# Side-chain changes in a minibinder against a Turicibacter C_GCAxxG_C_C family protein

The target is a C_GCAxxG_C_C family protein from Turicibacter, or possibly one domain of it: MDYRVNKAIEKHCKGYNCSQAVLCAYHDLIGLEEEQAFRLAEGFGSGMGGLRDTCGAVTGMFMAASYLASDGDREKNASRKSCYELIHTLGDKFKEKNGSLRCDELLQCEQHKRHEKLCTSYVEDAAQLLEAYIKKTSV

The starting design is a 68-residue minibinder: GEEEFKEIIRKLRNLLRRLKEEGIEAKVDVYLELKSTAAEYKALGEESPYDKEIEDLLFEVADELERQ

Predicted structure:
Amino acid sequence: MDYRVNKAIEKHCKGYNCSQAVLCAYHDLIGLEEEQAFRLAEGFGSGMGGLRDTCGAVTGMFMAASYLASDGDREKNASRKSCYELIHTLGDKFKEKNGSLRCDELLQCEQHKRHEKLCTSYVEDAAQLLEAYIKKTSV
Amino acid sequence: GEEEFKEIIRKLRNLLRRLKEEGIEAKVDVYLELKSTAAEYKALGEESPYDKEIEDLLFEVADELERQ
């Protein structure tokens, strides 16, 4: 298992919410101290503050991916299209595996109700998708 | 076969015991082994008289993981 994927699982098991678990496991690659990533992601657990919208594991993945794909150019929008394309790709892959991006839909799906999918499994899946992107682009 | 299903039951009971005795310290190992054990069970693919017990244990271990 990849080091940061294992770290995301570990952090979630030890009490980080889903978004914190993913983002904090990748904090070094997005130029943040772990505490900064922890604070940034804290409101995105429980489908973004309990709204039961986008899953926290997905938002953590998206925040990390967005940073990695952005060129940081505040005067041009040169990297926006590629950022959106990456988010679509990762979101589509997560949906293909889990059926939805939404917290309420994931919690109501048959696999979750039967404990075949856990919140930690969504964290693992999101981290694996992020890791696969990083490996593909790290040449 | 019957011995493979019994081994799955033994593994699941051990995971539950570890969560009760070790608490949060066991959660990562239990999560990973639960996932592996569930995959072994699905790979058998056959109906057995142990299905109810195994499915109940899978649920109980997962529930305990979420509670910790």
């Amino acid at each position: 298992m990849d080091y940061r994927v294992n770290k995301a699982i570990e952090k979630h098991c030890k009490g980080y919410n889903c978004s914190q678990a993913v983002l904090c496991a990748y904090h070094d690659l997005i130029g943040l101290e772990e505490e900064q990533a922890f604070r940034l992601a804290e409101g995105f657990g429980s489908g973004m503050g309990g709204l039961r919208d986008t899953c926290g594991a997905v938002t953590g993945m998206f925040m990390a991916a967005s940073y990695l794909a952005s060129d940081g150019d505040r005067e041009k929008n040169a990297s926006r299209k590629s950022c959106y394309e990456l988010i679509h790709t990762l979101g589509d892959k997560f949906k293909e595996k889990n059926g939805s991006l939404r917290c309420d839909e994931l919690l109501q799906c048959e696999q979750h109700k039967r404990h075949e999918k856990l919140c930690t499994s969504y964290v693992e899946d999101a981290a694996q998708l992020l890791e696969a992107y990083i490996k593909k682009t790290s040449v | 076969g019957e011995e493979e299903f019994k081994e799955i039951i033994r593994k699941l009971r051990n995971l539950l015991r570890r969560l009760k005795e070790e608490g949060i310290e066991a959660k990562v190992d239990v999560y990973l082994e639960l996932k592996s054990t569930a995959a072994e069970y699905k790979a058998l693919g056959e109906e057995s008289p142990y299905d109810k017990e195994i499915e109940d244990l899978l649920f109980e271990v997962a529930d305990e993981l979420e509670r910790q």

The site combines target helices with a loop bearing His115, Glu116 and Leu118. On the binder's second helix, Ile24, Lys27 and Val28 lie along target Glu10, Cys13 and Lys14. Binder Tyr31 rests against target Ile9, Leu118, Thr120 and Ser121 and hydrogen-bonds to Glu124, which also forms a salt bridge with binder Lys35. From the binder's third helix, Phe59 and Ala62 meet target His115.

All structures and outcomes here are computed, so experiments might show something different.

## Asp29Lys

Asp29Lys leaves predicted binding about as it is. Neither side chain at this second-helix position steadily touches the target, which may be why reversing the charge matters so little. Binder Lys27 loses its hydrogen bond to the target's Cys13 backbone. The starting design is retained.

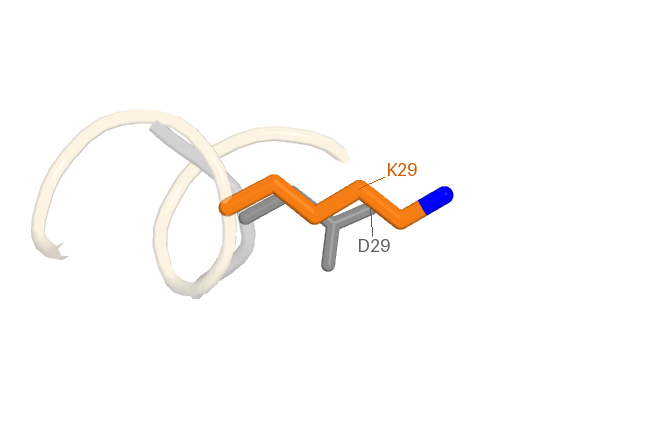
Asp29Lys, with the old side chain gray and the new one orange; target residues, blue in other close-ups, are too distant to be drawn. The close-ups each come from a single predicted structure, whose polar contacts are dashed; the text follows the consensus of the predictions, so the two can differ.

## Phe59Lys

For Phe59Lys, the prediction is that binding improves. Lysine lies against target His115 as phenylalanine did, and binder Lys27 again loses its hydrogen bond, so the contacts do not explain the gain. The change is carried forward.

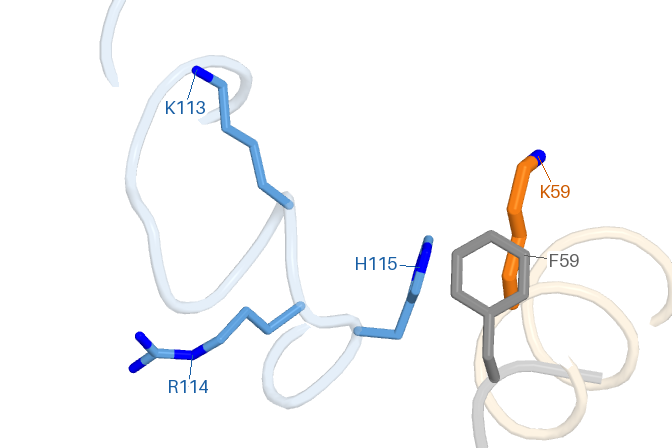
Phe59Lys beside target Lys113, Arg114 and His115.

## Val28Tyr + Ser36Ala + Lys59Asp

Against the best design so far, the computed outcome of Val28Tyr + Ser36Ala + Lys59Asp is negative for binding. Binder Tyr28 and Asp59 add hydrogen bonds to target Asn6 and His115, respectively, while position 36 stays out of contact. However, a salt bridge from binder Lys42 to target Glu116 disappears. New hydrogen bonds evidently need not improve an interface.

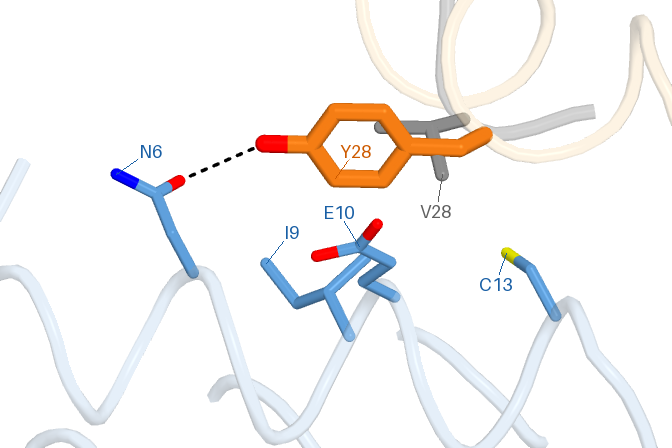
Val28Tyr with target Asn6, Ile9, Glu10 and Cys13.

## Val28Phe

With Val28Phe in place, predicted binding falls. The ring keeps valine's contacts with target Glu10 and Cys13 and extends to Asn6 and Ile9. Elsewhere, binder Glu66 reaches target Leu118, but binder Lys42 again loses its salt bridge. The larger residue may shift how the helix sits.

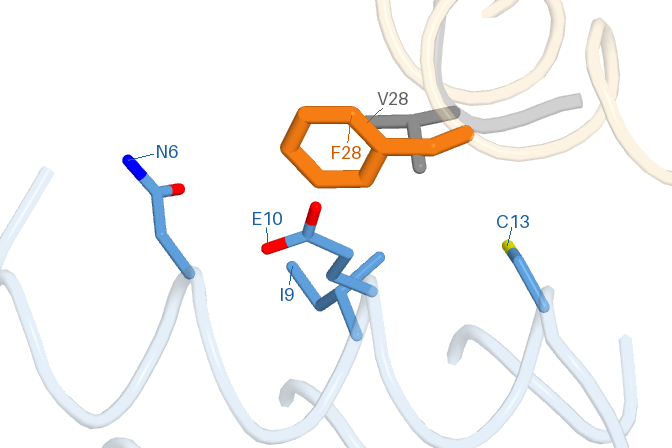
Val28Phe near target Asn6, Ile9, Glu10 and Cys13.

## Tyr31His + Leu32Ile + Leu58Ala

The prediction for Tyr31His + Leu32Ile + Leu58Ala is a large loss of binding, and the candidate cannot be placed reliably on the target. Histidine may fall short of target Glu124, and alanine removes most of a side chain that lay against target His115. Binder Leu32 had only grazed target Met1. The three effects cannot be separated.

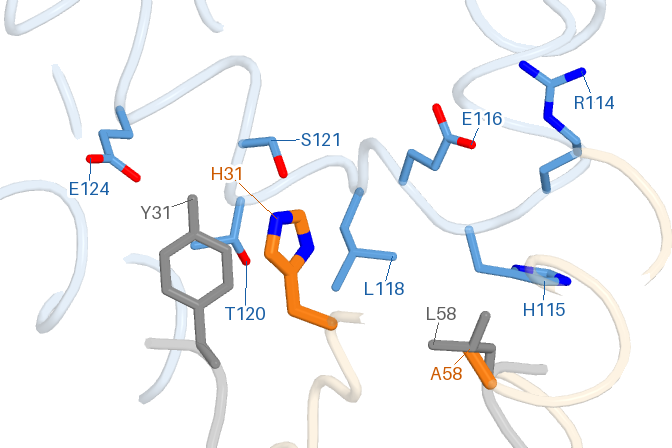
Tyr31His and Leu58Ala, laid onto the earlier design's pose, with target residues including His115, Leu118 and Glu124.

## Val28Phe + Ala38Ile

In this binder, Val28Phe + Ala38Ile boosts predicted binding. Binder Phe28 covers target Asn6, Ile9 and Glu10, while Ile38, farther along the second helix, reaches target Glu116, which alanine did not. Binder Lys35 also settles against target Glu124. Since Val28Phe alone is unfavorable, the gain points to Ile38, whose branched side chain plausibly fills a gap beside the loop. Both changes are kept.

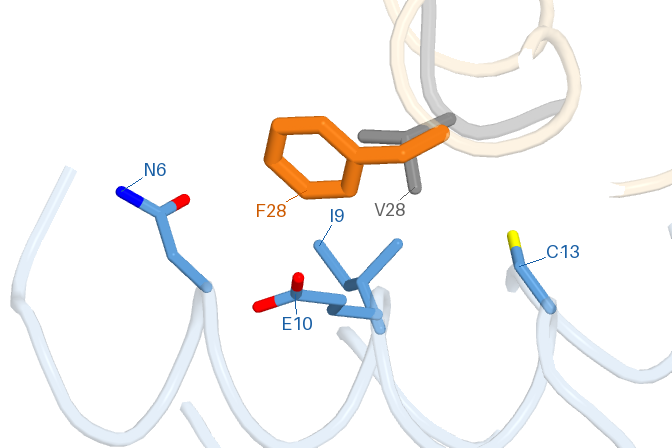
Val28Phe in this candidate, with target Asn6, Ile9, Glu10 and Cys13.

## Tyr31Asp + Lys42Arg

Tyr31Asp + Lys42Arg greatly weakens modelled binding, leaving no dependable bound arrangement. Aspartate removes the ring and would bring a negative charge near target Glu124. Arginine keeps the charge that paired with target Glu116, so position 31 is the likelier cause, though it is not isolated here.

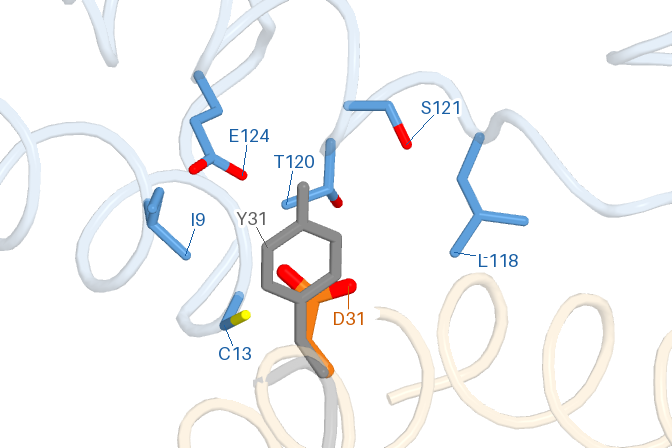
Tyr31Asp, superposed on the earlier design's pose, near target Ile9, Thr120, Ser121 and Glu124.

## Glu4Gln + Leu58Met + Leu65Phe

The computed result for Glu4Gln + Leu58Met + Leu65Phe is that binding improves. Both leucines, on the binder's third helix, only brushed the target. Now Met58 lies against target His115 and Glu116, and Phe65 against target Cys13 and Leu118. Position 4, on the binder's first helix, makes no steady contact.

Binder Tyr31 gives up target Leu118, and binder Glu66 loses a hydrogen bond to the target's Cys119 backbone, but the longer nonpolar side chains appear to compensate. This becomes the best design so far.

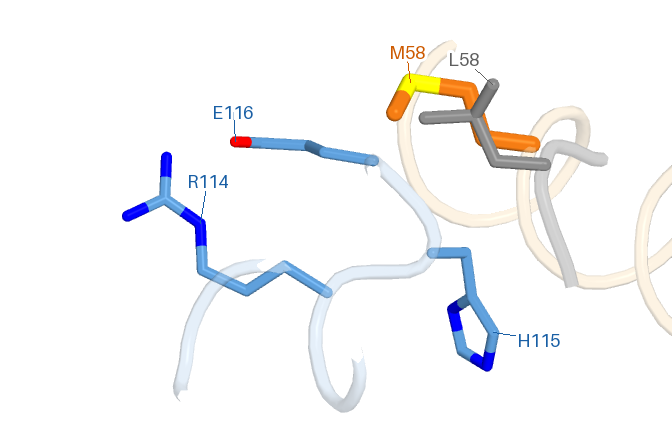
Leu58Met beside target Arg114, His115 and Glu116.

## Phe28Leu + Lys59Tyr

Compared with that design, Phe28Leu + Lys59Tyr is computed to be unfavorable for binding. Leucine retains target Glu10 but no longer reaches Asn6 or Ile9, and binder Tyr31 packs less closely with target Glu124. Binder Tyr59 still meets target His115. Reduced coverage at position 28 may be responsible, although either change could contribute.

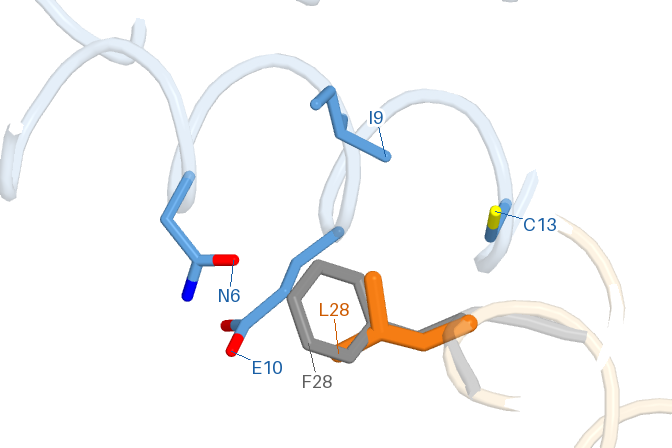
Phe28Leu with target Asn6, Ile9, Glu10 and Cys13.

## Phe65Ile

With Phe65Ile, predicted binding falls sharply. Isoleucine keeps target Leu118 but loses Cys13, and binder Tyr31 regains its contact with Leu118 without making up the difference. Nonpolar character alone seems insufficient at position 65, where the ring's reach and flat shape probably matter.

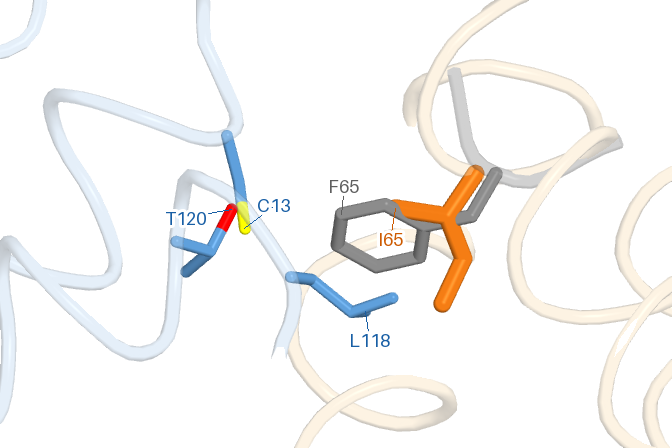
Phe65Ile near target Cys13, Leu118 and Thr120.

## Phe28Gln + Tyr31Met + Lys42Tyr

The modelled verdict on Phe28Gln + Tyr31Met + Lys42Tyr is a large loss of binding. No trustworthy complex emerges, so the new contacts are unknown. The candidate gives up both rings that met target Ile9, the hydroxyl that bonded to target Glu124 and the charge that paired with target Glu116.

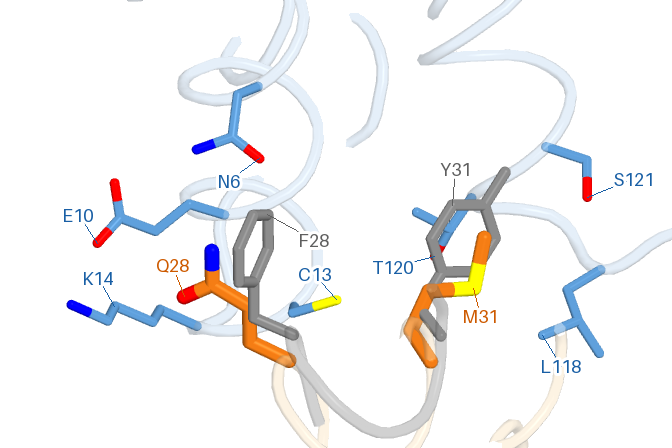
Tyr31Met and Phe28Gln with target residues including Asn6, Glu10, Thr120 and Ser121.

## Ile24Gln + Phe65Leu + Glu66Thr

Ile24Gln + Phe65Leu + Glu66Thr reduces this design's predicted binding. Binder Gln24 still meets target Lys14, while Thr66 loses glutamate's marginal contacts. Leu65, like isoleucine, touches target Leu118 but misses Cys13, and binder Ala62 parts from target His115. This fits a preference for phenylalanine at position 65 without isolating it.

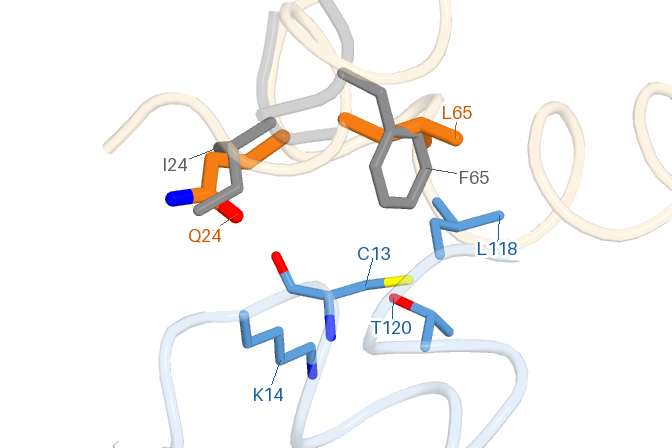
Phe65Leu and Ile24Gln with target Cys13, Lys14, Leu118 and Thr120.

## Tyr31Thr

What Tyr31Thr does to predicted binding is weaken it greatly, leaving the binder's placement uncertain. Threonine has a hydroxyl, but is probably too short to carry it to target Glu124 or to cover Ile9, Thr120 and Ser121 as tyrosine does.

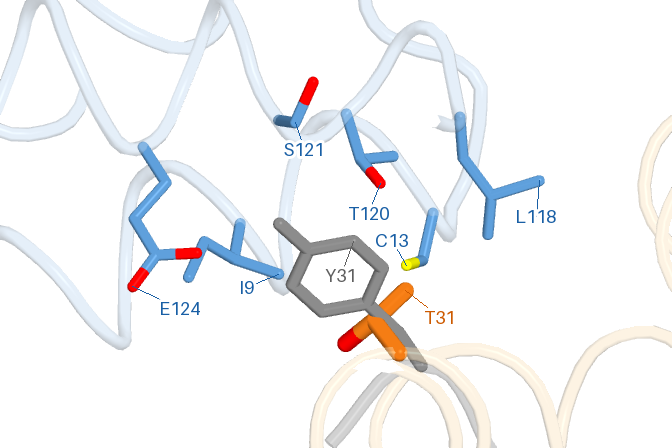
Tyr31Thr near target Ile9, Thr120, Ser121 and Glu124.

## Phe28Trp

For Phe28Trp, the finding is that modelled binding deteriorates. Tryptophan still touches target Asn6 and Glu10 but loses Ile9, the nonpolar member of that patch. Its larger ring system may fit this helical surface less closely than phenylalanine does.

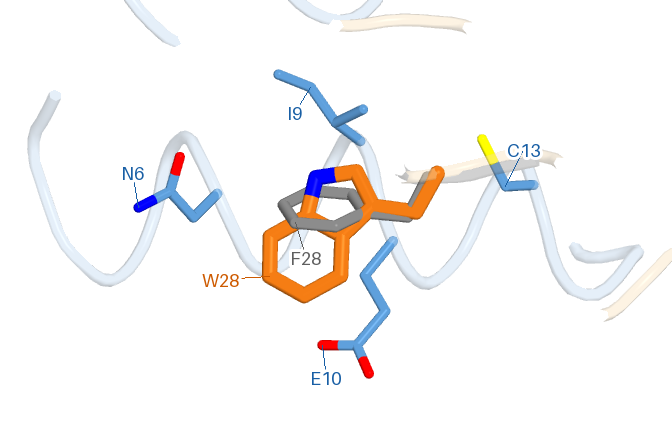
Phe28Trp beside target Asn6, Ile9, Glu10 and Cys13.

## Lys27Arg + Ile38Met + Lys59Ile

Relative to the best design so far, the computed outcome of Lys27Arg + Ile38Met + Lys59Ile is strongly negative for binding. Arginine adds hydrogen bonds to the target backbone at His12 and Cys13, while methionine and isoleucine retain target Glu116 and His115, respectively.

Unchanged binder residues shift their contacts: Phe28 trades target Asn6 for Cys13, Tyr31 trades packing against Glu124 for Leu118, and Lys42 loses its packing with Glu116. The binder may be seated less well, but no single change can be blamed.

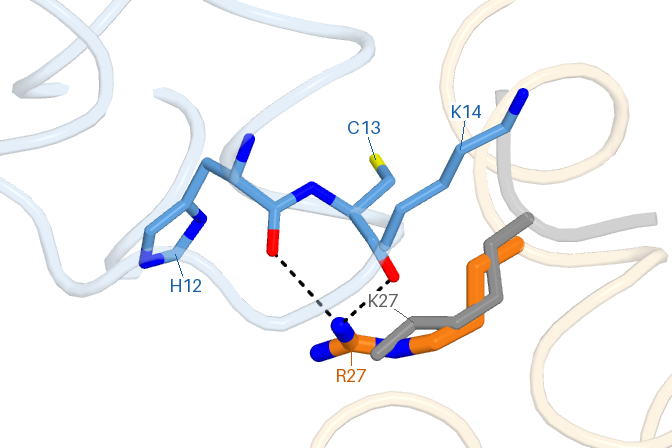
Lys27Arg with target His12, Cys13 and Lys14.

## Tyr31Lys + Ile38Leu

Once Tyr31Lys + Ile38Leu is introduced, predicted binding drops steeply, and no reliable placement is found. Lysine could in principle pair with target Glu124, but its flexible chain lacks tyrosine's broad face. Leucine's own effect beside target Glu116 remains unknown.

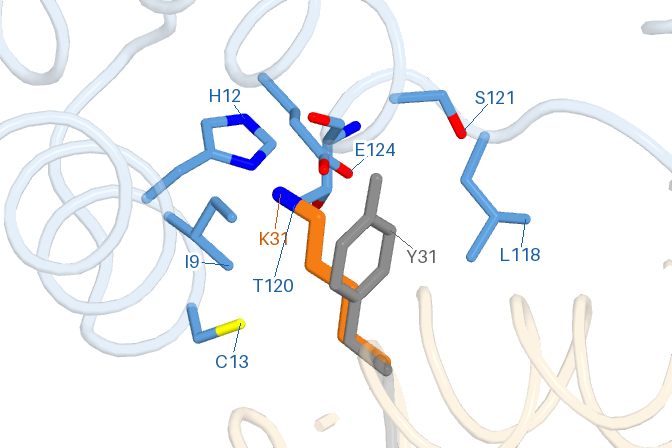
Tyr31Lys, laid onto the earlier design's pose, near target Ile9, His12, Thr120 and Glu124.

## Lys27Trp + Phe28Met + Phe65Tyr

The binding prediction for Lys27Trp + Phe28Met + Phe65Tyr is a loss. Tryptophan keeps target Cys13, and methionine adds it to the contacts that Phe28 made. Tyrosine leaves Cys13 and hydrogen-bonds to target Thr120, while binder Glu66 regains its bond to the target's Cys119 backbone. Packing by binder Tyr31 on target Glu124 and by binder Met58 on target Glu116 is lost, which may outweigh the polar additions.

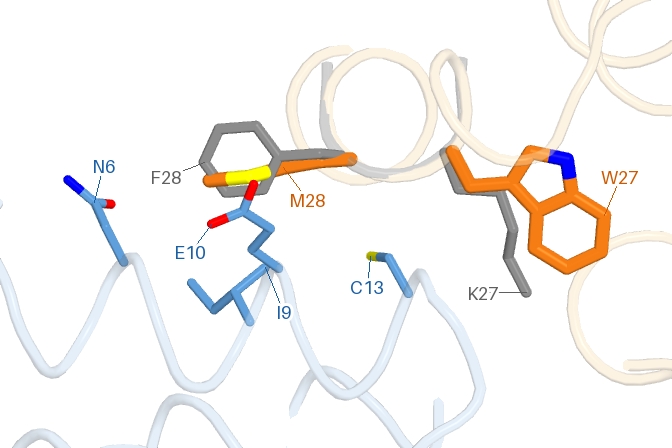
Phe28Met and Lys27Trp with target Asn6, Ile9, Glu10 and Cys13.

## Tyr31Ser

In this binder, Tyr31Ser greatly reduces expected binding and yields no credible complex. Serine would leave largely empty the space that tyrosine fills between target Ile9 and Glu124. As with threonine, a hydroxyl without the ring appears to be no substitute.

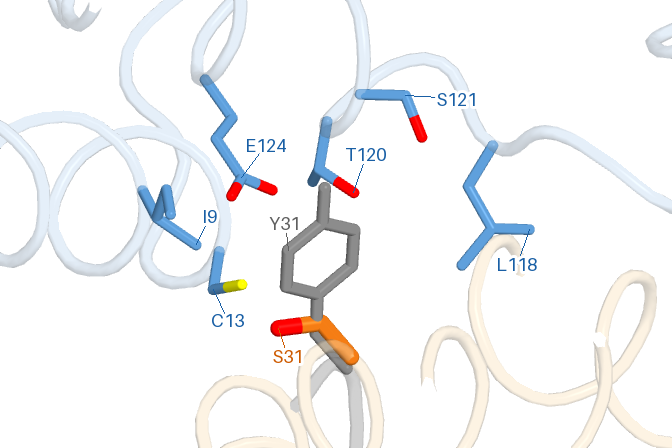
Tyr31Ser, superposed on the earlier design's pose, with target Ile9, Thr120, Ser121 and Glu124.

## Glu22Gln + Leu32Phe + Asp51Ser

Glu22Gln + Leu32Phe + Asp51Ser strengthens predicted binding. Where binder Leu32 only skimmed target Met1, phenylalanine rests on both Met1 and Ile9, nonpolar partners well suited to a ring. Binder Lys35 and Met58 lose packing with target Glu124 and Glu116, respectively. Positions 22 and 51, on the binder's first and third helices, make no steady contact. Phe32 is thus the most visible explanation, although removing two negative charges may also help. All three changes are kept.

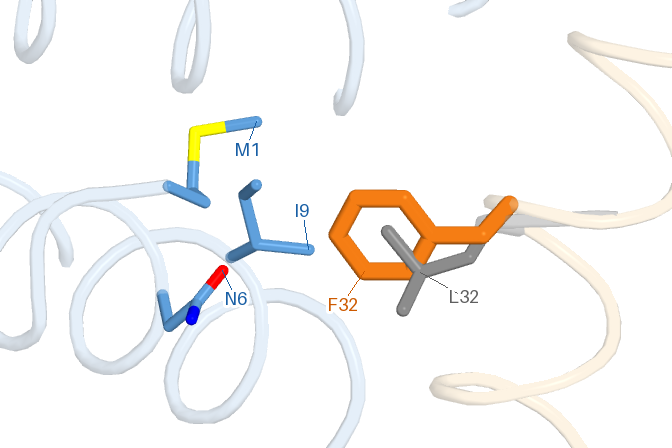
Leu32Phe beside target Met1, Asn6 and Ile9.

## The resulting design and what the target favors

The best design overall carries Glu4Gln + Glu22Gln + Val28Phe + Leu32Phe + Ala38Ile + Asp51Ser + Leu58Met + Phe59Lys + Leu65Phe. Its interface is modelled with confidence, and it is predicted to bind far better than the starting design.

Its sequence is: GEEQFKEIIRKLRNLLRRLKEQGIEAKFDVYFELKSTIAEYKALGEESPYSKEIEDLMKEVADEFERQ

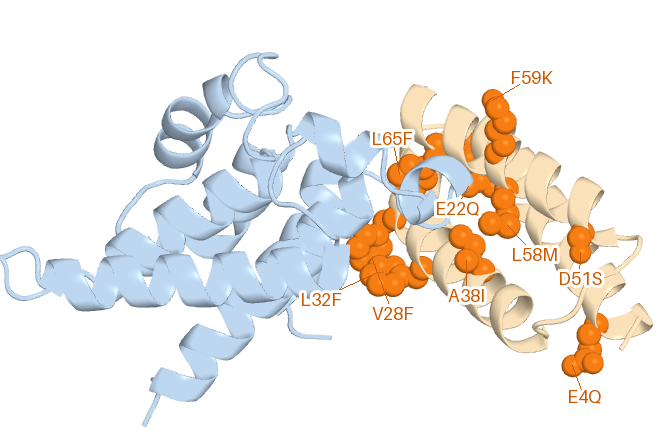
The final complex, with the target pale blue, the binder pale orange and side chains that differ from the start as orange spheres.

Above all, the predictions favor tyrosine at binder position 31, with its ring against target Ile9, Thr120 and Ser121 and its hydroxyl bonded to Glu124. Every candidate lacking it fares far worse. Beside it, binder Phe28 and Phe32 cover the target patch around Ile9. Phenylalanine is preferred to tryptophan at 28, but outperforms valine only when Ile38 accompanies it, and valine is untested with Ile38.

Along the target loop, the favored binder has substantial nonpolar side chains: isoleucine at 38 against Glu116, methionine at 58 against His115 and phenylalanine at 65 against Leu118. Lysine is preferred to phenylalanine at 59, and meets His115 alongside binder Ala62. In the final model, target Cys13 is covered by binder Ile24 and Lys27 and no longer by Phe65, so that contact may not be the ring's whole value. Binder Glu25, Lys35 and Lys42 form salt bridges with target Lys14, Glu124 and Glu116, respectively, although none is tested alone.

The predictions argue against replacing Tyr31, exchanging Phe65 for a smaller aliphatic residue, or accepting extra hydrogen bonds at the expense of existing packing and salt bridges. They tend to favor larger nonpolar side chains at positions that previously fell short of the target.